Q: The target is an acyl-CoA thioesterase from Actinomycetes: MSSSVHGEPRIRVPLRWRDLDHQGHVYHATMLTLLDEARTQWLSESIGVQSADTYVVARIEIDYLAEVTMECQEIEVTFGVSRVGRRSITTDELVTSPDGVELARAAVVVVLWDRDGHHSRELTATERTRAQQWLPTNSEVEFHA
The starting binder is an antibody Fv: VH: QVQLVQSGAELKKPGSSVKVSCKASGYKFKLYAMNWVKQAPGQGLEWIGRITARNDKTHYNQDFKDKATLTVDKSTNTAYMELSSLRSEDTAVYYCARQYSIGLEDWGQGTLVTVSS VL: DIQMTQSPSTLSASVGDRVTITCKASENVFLLLSWYQQKPGKAPKLLIYGIPFLHTGVPSRFSGSGSGTDFTLTISSLQPDDFATYYCGQSSNQTTTFGQGTKVEVK

Computed backbone of the complex, before any changes:
């Protein structure tokens, strides 16, 4: 039985004092590290990419929309999928505080990686099937005969 | 379990004011924002504003900037909306709604405010 | 401010029909698009957030799709419980705006 139901799109990342710079803010480069923590978890749970060494990030576009301080205590990253390629997945990543303040928006190109061969690899059938379930396209658009 | 319980219906005269309460339970009140939404009879939803319970920061719909005042009492986990200088077009059901991430996940039962002479 | 335009305003349908409601934003709203259901005399309920993601307890016959500015709510097989008014809502730029609503009523 096939289902269009995707997994949980929201990953929470607690902030630690070590995540703050000397002015008490999350430094822009540290934000990328927090996103990577969330993305690794999301890929494992939702797509089936089992470890961080089986993908690489090829491109990140990010807009920083508000300061992040320890007042948040944690951030929440909401994942969407905008494209599924042969060797890649493009994500949309929305960063919010618990009370709904929009902190950052990112678009990320994730390329699947063959660690032993030191090159990109194709998505497995399972990875492709799961990733396609995350696409926001209308499922009735296609008639499969 | 999250609950938002609003104060009862109000009948008011033009020119007066009203303060609607929204008592929250079942979550850490200080961690989330409370939104207020107007629905006039037979009409759609109109966002009034939100208040972030952690720091009392407010954002208002421009149309309500001089009409509504949003506050919170963190000791009682209660949000308030005060409407001033009431007129007949302020007759509506007013909802409080907790913002969880990017959606208004939990809604109060609504408070009918009727303004008539 | 971001304007949200829904169509149609009213839709007559029968149980079992496929129902499609559209929502257009005046600018890109990223993932910050949600859908709400409201029955007469009741508060709205969140159905869908983040474009396609079903809120807890929402039946799988509901689906959301779209991106950027153009969004669609679909009910694959309308049930008696689904006669209601539906609103899209966006939460970009620290504000919330709603579409004007779509009433789904018995044909």
């Amino acid at each position: 039985m096939s289902s269009s139901v995707h997994g949980e799109p929201r990953i929470r990342v607690p902030l630690r004092w070590r995540d703050l710079d000397h002015q008490g803010h999350v430094y822009h480069a540290t934000m990328l590290t927090l996103l990577d923590e969330a993305r690794t978890q999301w890929l494992s749970e939702s797509i089936g990419v089992q470890s961080a060494d089986t993908y690489v990030v090829a491109r990140i576009e990010i807009d920083y929309l508000a300061e992040v301080t320890m007042e948040c205590q944690e951030i929440e990253v909401t994942f969407g999928v905008s494209r599924v390629g042969r060797r890649s997945i493009t994500t949309d990543e929305l960063v919010t505080s618990p009370d709904g303040v929009e902190l950052a928006r990112a678009a990320v190109v994730v390329v699947l990686w063959d660690r032993d061969g030191h090159h990109s690899r194709e998505l497995t059938a399972t990875e492709r099937t799961r990733a396609q379930q995350w696409l926001p396209t209308n499922s009735e658009v296609e008639f499969h005969a | 379990q999250v609950q938002l319980v609003q104060s009862g219906a109000e009948l008011k005269k033009p020119g007066s004011s009203v303060k609607v309460s929204c008592k929250a339970s079942g979550y850490k009140f200080k961690l989330y924002a409370m939104n207020w939404v107007k629905q006039a009879p037979g009409q759609g939803l109109e966002w009034i504003g939100r208040i972030t319970a952690r720091n009392d920061k407010t954002h208002y719909n421009q149309d309500f900037k001089d009409k509504a005042t949003l506050t919170v009492d963190k000791s009682t986990n209660t949000a308030y909306m005060e409407l001033s200088s009431l007129r007949s077009e302020d007759t509506a059901v007013y909802y409080c709604a907790r913002q969880y991430s990017i959606g208004l996940e939990d809604w109060g039962q609504g408070t009918l405010v009727t303004v008539s002479s | 401010d971001i304007q949200m335009t829904q169509s149609p305003s009213t839709l007559s349908a029968s149980v079992g029909d496929r129902v499609t409601i559209t929502c257009k934003a005046s600018e890109n709203v990223f993932l910050l698009l949600s859908w709400y259901q409201q029955k007469p005399g009741k508060a709205p309920k969140l159905l869908i957030y983040g474009i396609p993601f079903l809120h807890t307890g929402v039946p799988s016959r509901f689906s959301g799709s779209g991106s950027g500015t153009d969004f669609t709510l679909t009910i694959s097989s309308l049930q008696p419980d689904d006669f209601a008014t539906y609103y899209c809502g966006q939460s970009s730029n620290q504000t919330t705006t709603f579409g004007q609503g779509t009433k789904v009523e018995v044909k």
How does it sit?

A: All structures and binding outcomes here are computed, not measured. H: and L: mark the binder's heavy and light chains, each numbered sequentially; target residues have no prefix.

The heavy chain meets the target's Pro98–Asp99 loop and Glu71, while CDR-H3 reaches strand residues Arg10, Arg12, Glu76 and Leu94. CDR-L1 lies around Asp92 and Leu94, and CDR-L2 and nearby framework meet His6, Pro9, Arg10 and Trp134.

Q: What does L:Y49R do to binding strength?

A: Predicted strength falls sharply. The framework tyrosine rests against Pro9 and Arg10 and hydrogen-bonds to the latter. The variant has no reliable pose, but placing a positive charge beside Arg10 is a plausible cause.

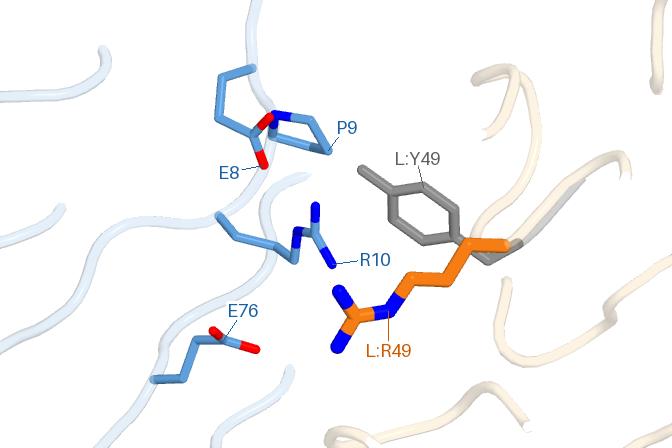
L:Y49R is overlaid on the earlier pose near Pro9 and Arg10, with the old side chain gray, the new one orange and target residues blue. These views use one predicted model apiece and draw its polar contacts as dashes; the description keeps to bonds found in a majority of the models.

Q: Does L:Y49F reduce affinity?

A: No, predicted affinity seems steady. Phenylalanine loses the hydrogen bond but still lies against Pro9 and Arg10, suggesting that the ring matters more than the hydroxyl. The working design keeps tyrosine.

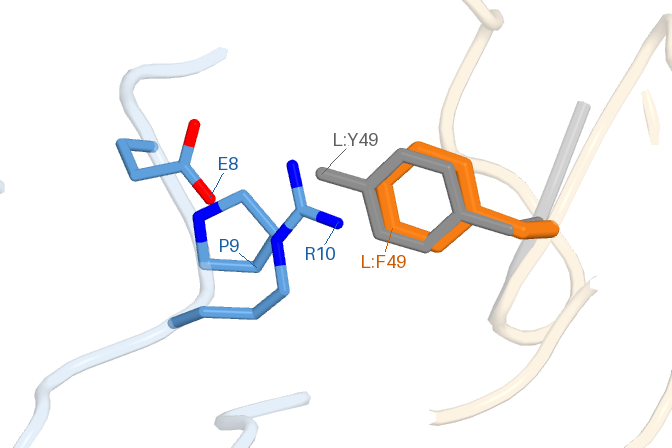
L:Y49F is shown with Glu8, Pro9 and Arg10.

Q: Does the H:I102Y variant bind more tightly than the working design?

A: No, it is predicted to bind far less tightly. This CDR-H3 isoleucine makes a nonpolar contact with Leu94. Tyrosine may be too bulky there, though the variant cannot be placed with confidence.

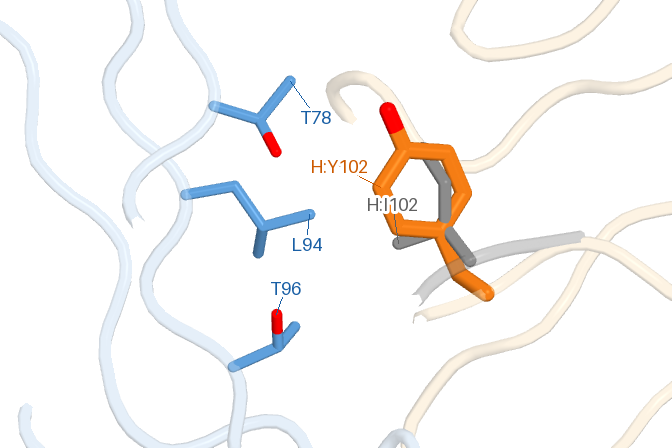
H:I102Y is shown with Thr78, Leu94 and Thr96.

Q: Suppose someone swaps in L:F53L. Is that an upgrade?

A: No, a large predicted downgrade. In CDR-L2, L:Phe53 touches His6, Pro9 and Trp134. Leucine yields no dependable pose, so hydrophobicity alone appears insufficient.

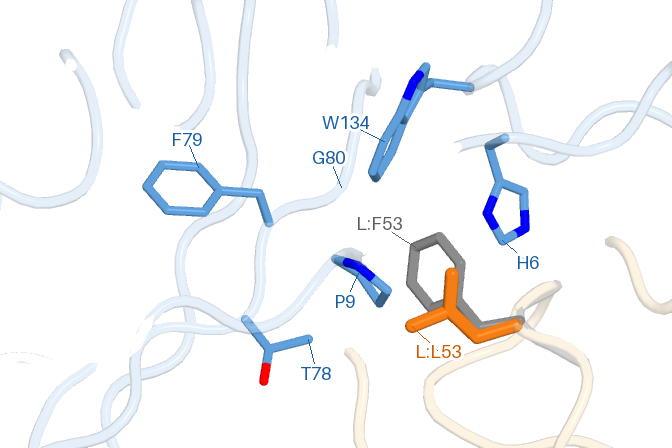
L:F53L is overlaid on the earlier pose near His6, Pro9 and Trp134.

Q: Is L:F53S harmful or helpful to the complex?

A: Harmful, in the prediction. Serine keeps the Pro9 contact but loses His6 and Trp134, perhaps because it is too short. Elsewhere, H:Leu31 gains contact with Gln73.

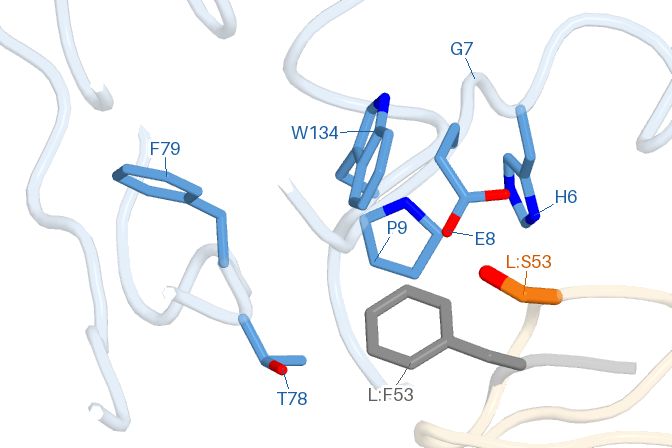
L:F53S is shown with His6, Pro9 and Trp134.

Q: So if I introduce H:R54Y, does binding go down?

A: Yes, predicted binding drops steeply. This CDR-H2 arginine lies against Glu71 and hydrogen-bonds to its backbone. The variant's placement is uncertain, but a flexible, positive donor probably suits that acidic spot better than a neutral ring.

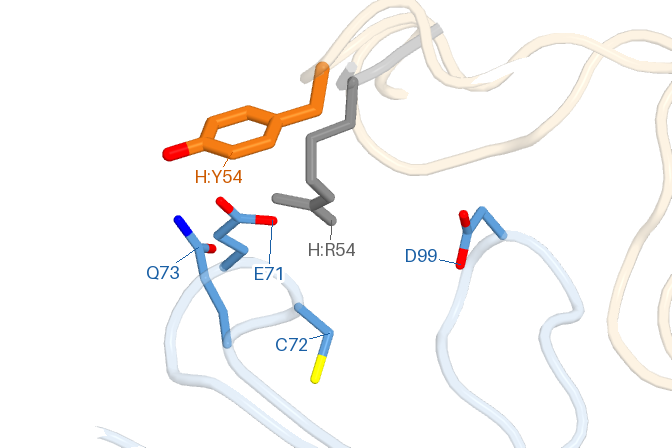
H:R54Y is shown with Glu71, Cys72 and Asp99.

Q: How does H:I102N affect binding strength?

A: Computed strength decreases greatly, with no trustworthy pose. Polar asparagine is presumably a poor replacement for isoleucine against Leu94. Together with the tyrosine result, this suggests a need for a compact hydrophobic side chain.

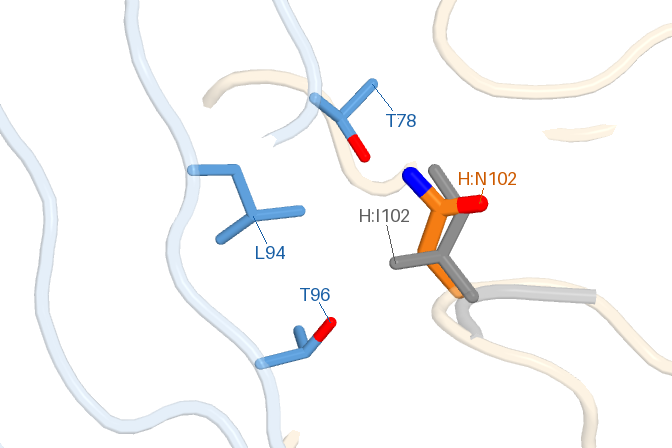
H:I102N is shown with Thr78, Leu94 and Thr96.

Q: Does L:F53R lower affinity?

A: Yes, predicted affinity falls a long way. A long, charged side chain may fit badly where phenylalanine meets His6, Pro9 and Trp134, although there is no reliable structure to confirm that.

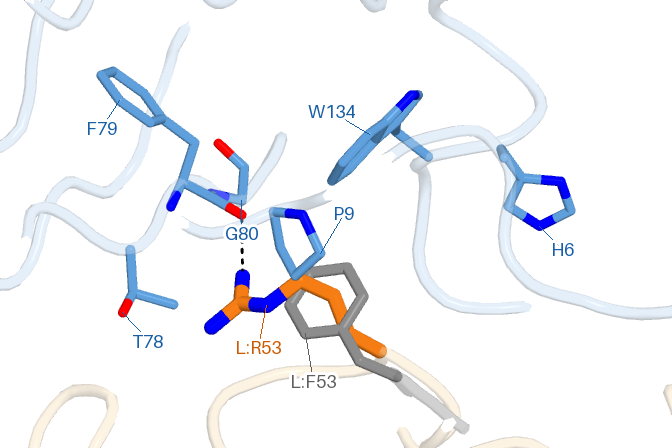
L:F53R is shown with His6, Pro9 and Trp134.

Q: Does L:I51Y bind more tightly than the working design?

A: No, less tightly, as modelled. This CDR-L2 isoleucine only grazes Pro136, whereas tyrosine settles against it. The fuller contact does not explain the loss.

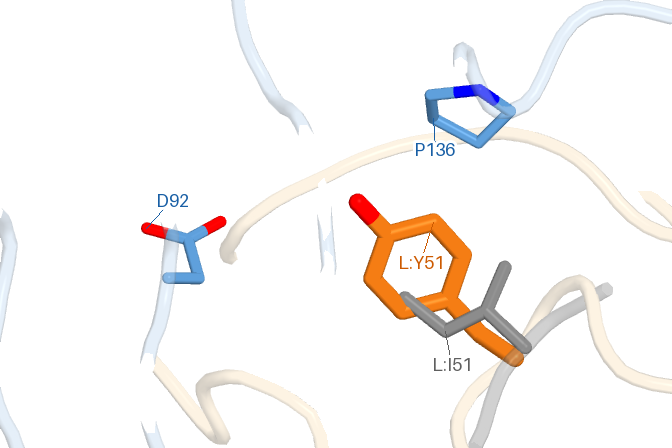
L:I51Y is shown with Asp92 and Pro136.

Q: Would swapping in L:L54I be an upgrade?

A: No, the prediction is more of a wash. The CDR-L2 leucine has no consistent target contact, and isoleucine merely brushes Ser3 and Ser4, probably too lightly to matter. The working design is still the starting one.

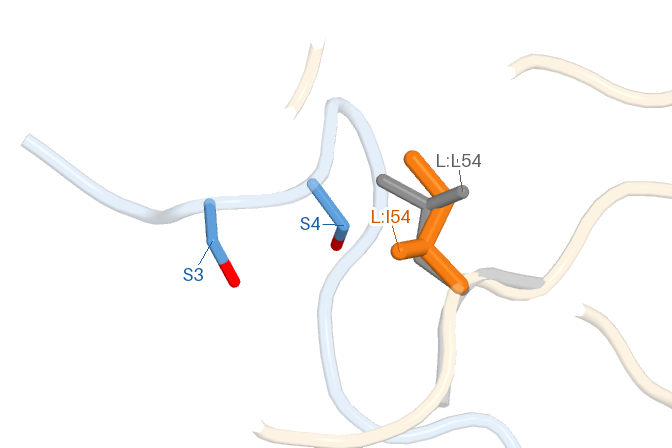
L:L54I is shown with Ser3 and Ser4.

Q: Does H:T52S help or harm the complex?

A: It is predicted to help, and joins the working design. In CDR-H2, threonine rests against Asp99, while serine hydrogen-bonds to it. Removing the methyl group may let the hydroxyl turn toward the acid. Elsewhere, L:Leu31 loses contact with Leu94.

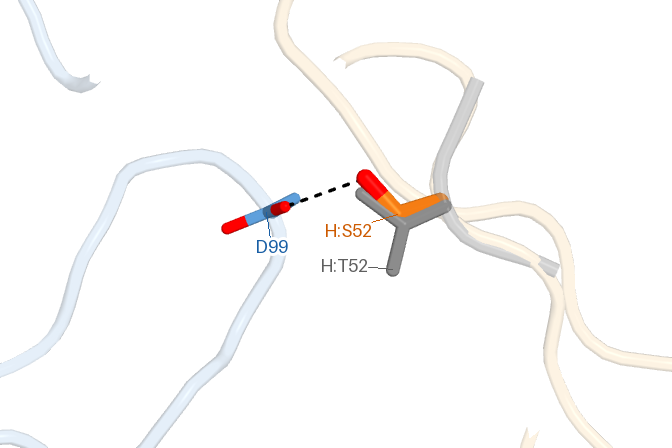
H:T52S is shown with Asp99.

Q: If I now introduce H:S101A, does binding go down?

A: Yes, predicted binding drops, so this CDR-H3 serine stays. Alanine gives up the hydrogen bond to Glu76, and a new backbone hydrogen bond with Pro98 apparently cannot compensate. H:Leu31 also picks up Gln73, while L:Ser65 loses Thr137.

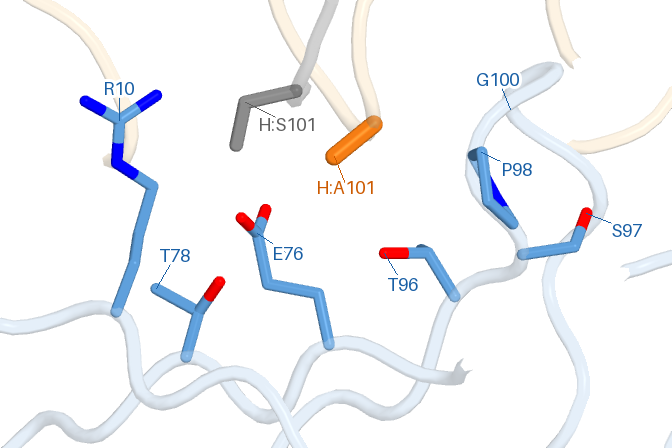
H:S101A is shown with Glu76 and Pro98.

Q: What is the impact of L:L31R on binding strength?

A: Predicted strength decreases. The CDR-L1 leucine sits against Thr78 and Asp92; arginine instead forms a salt bridge with Asp92. However, L:Phe30 loses Asp92 and Glu93, and L:Leu32 loses Leu94. That disturbed packing seems to outweigh both the bridge and new heavy-chain contacts with Gln73 and Asp99, and leucine stays.

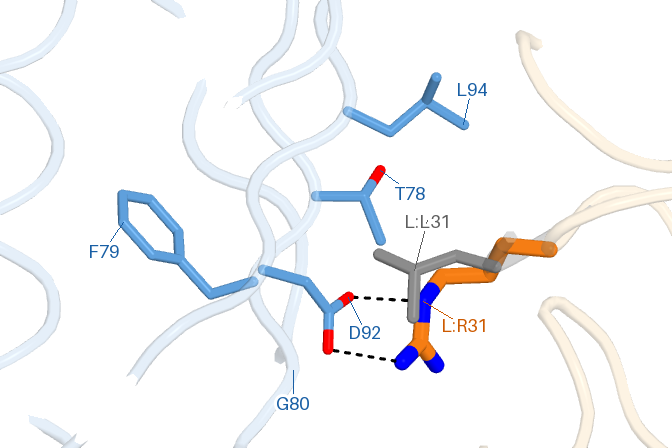
L:L31R is shown with Thr78, Asp92 and Leu94.

Q: Does L:P52I reduce affinity?

A: No, predicted affinity increases, and the mutation is kept. The CDR-L2 proline hardly reaches His6, while isoleucine nestles against His6, Trp134 and Pro136. A branched hydrophobic side chain plausibly fits those rings well enough to offset L:Ser65 losing contact with Thr137.

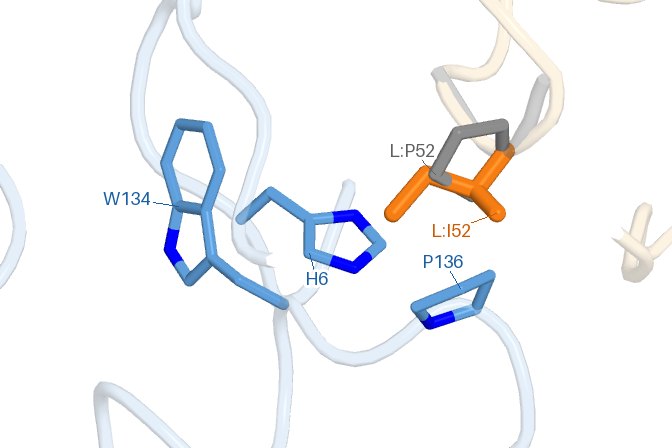
L:P52I is shown with His6, Trp134 and Pro136.

Q: Does the H:L31K variant bind more tightly than that working design?

A: Yes, more tightly by prediction, so it carries forward. Lysine retains this CDR-H1 position's backbone hydrogen bond with Asp99, and adds a salt bridge with Glu74 and contact with Pro98. These gains appear to outweigh its closeness to the similarly charged Arg12.

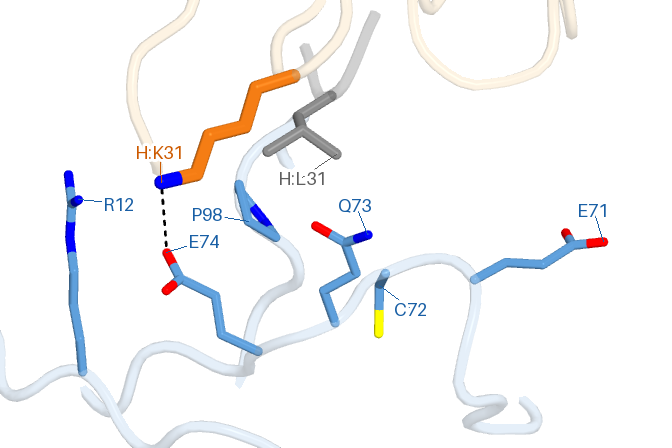
H:L31K is shown with Arg12, Glu74 and Pro98.

Q: Suppose L:F53N goes in. Is that an upgrade?

A: Yes, a predicted upgrade, and it enters the working design. Asparagine gives up Trp134, keeps Pro9 and hydrogen-bonds to His6, while the L:Leu54 backbone gains a hydrogen bond to Ser4. The amide may offer a combination of reach and polarity that serine, leucine and arginine lack. Those variants have proline rather than isoleucine at neighbouring position 52, though, so the comparison is imperfect.

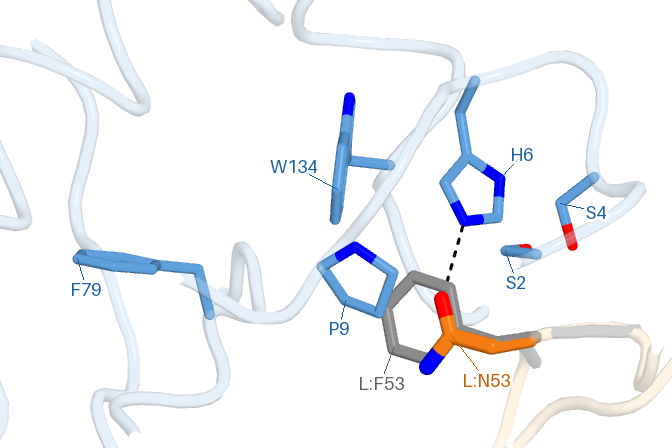
L:F53N is shown with Ser4, His6, Pro9 and Trp134.

Q: Is L:I52W harmful or helpful?

A: Very harmful, as computed, so isoleucine stays. Tryptophan still touches His6 and Pro136 but loses Trp134. Hydrogen bonds from the L:Leu54 backbone to Ser4 and the L:His55 backbone to Ser3 also disappear, suggesting that the large ring displaces the loop from the target's N-terminus.

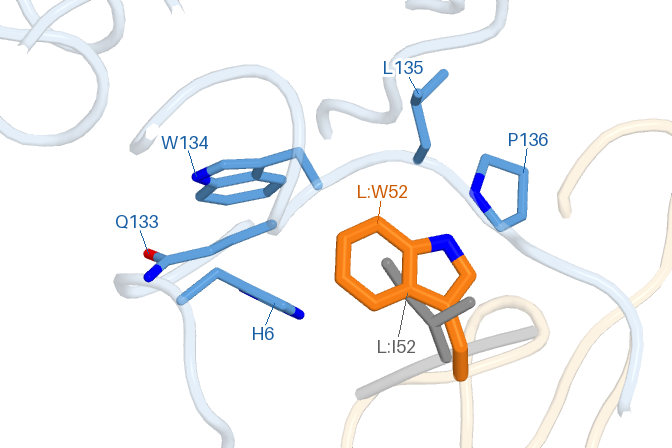
L:I52W is shown with His6, Trp134 and Pro136.

Q: Which design comes out best overall?

A: The one carrying H:L31K + H:T52S + L:P52I + L:F53N. It has a confidently modelled interface and is predicted to bind far better than the start. Its sequence is: VH: QVQLVQSGAELKKPGSSVKVSCKASGYKFKKYAMNWVKQAPGQGLEWIGRISARNDKTHYNQDFKDKATLTVDKSTNTAYMELSSLRSEDTAVYYCARQYSIGLEDWGQGTLVTVSS VL: DIQMTQSPSTLSASVGDRVTITCKASENVFLLLSWYQQKPGKAPKLLIYGIINLHTGVPSRFSGSGSGTDFTLTISSLQPDDFATYYCGQSSNQTTTFGQGTKVEVK

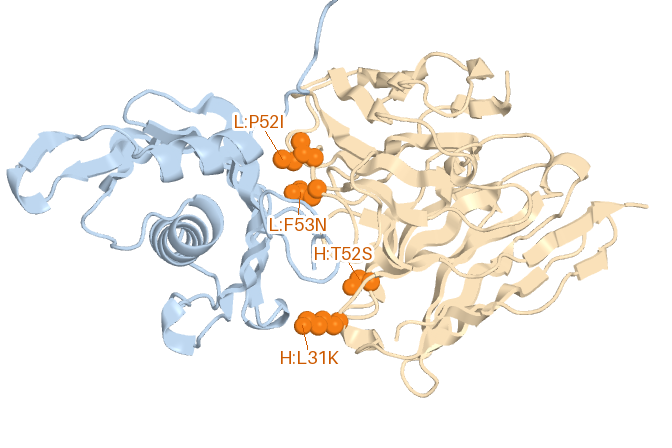
The whole final complex is shown with the target pale blue, the binder pale orange and the side chains that differ from the start as orange spheres.

Q: So what does this target want from a binder?

A: Along the acidic patch of Glu71, Glu74, Glu76 and Asp99, the predictions favor positive side chains and small hydroxyls. H:Lys31 pairs with Glu74, and H:Arg54 with Glu71 and Asp99, while H:Ser52 and H:Ser101 hydrogen-bond to Asp99 and Glu76 respectively.

Around Asp92 and Leu94, they favor hydrophobic packing from H:Ile102 and L:Leu31, and beside Pro9 and Arg10, an aromatic ring such as L:Tyr49. L:Phe30, L:Leu32 and H:Tyr100 also line the interface, though no variant tests them. Near His6, they favor the medium-sized hydrophobe L:Ile52 next to the amide of L:Asn53, with the following backbone hydrogen-bonded to the target's N-terminus.

They argue against large rings in place of H:Arg54, H:Ile102, L:Ile51 or L:Ile52, asparagine in place of H:Ile102, and removing the H:Ser101 hydroxyl. They also disfavor leucine, serine or arginine at light-chain position 53, and arginine in place of L:Tyr49 or L:Leu31. A new salt bridge seems worthwhile when the packing around it survives.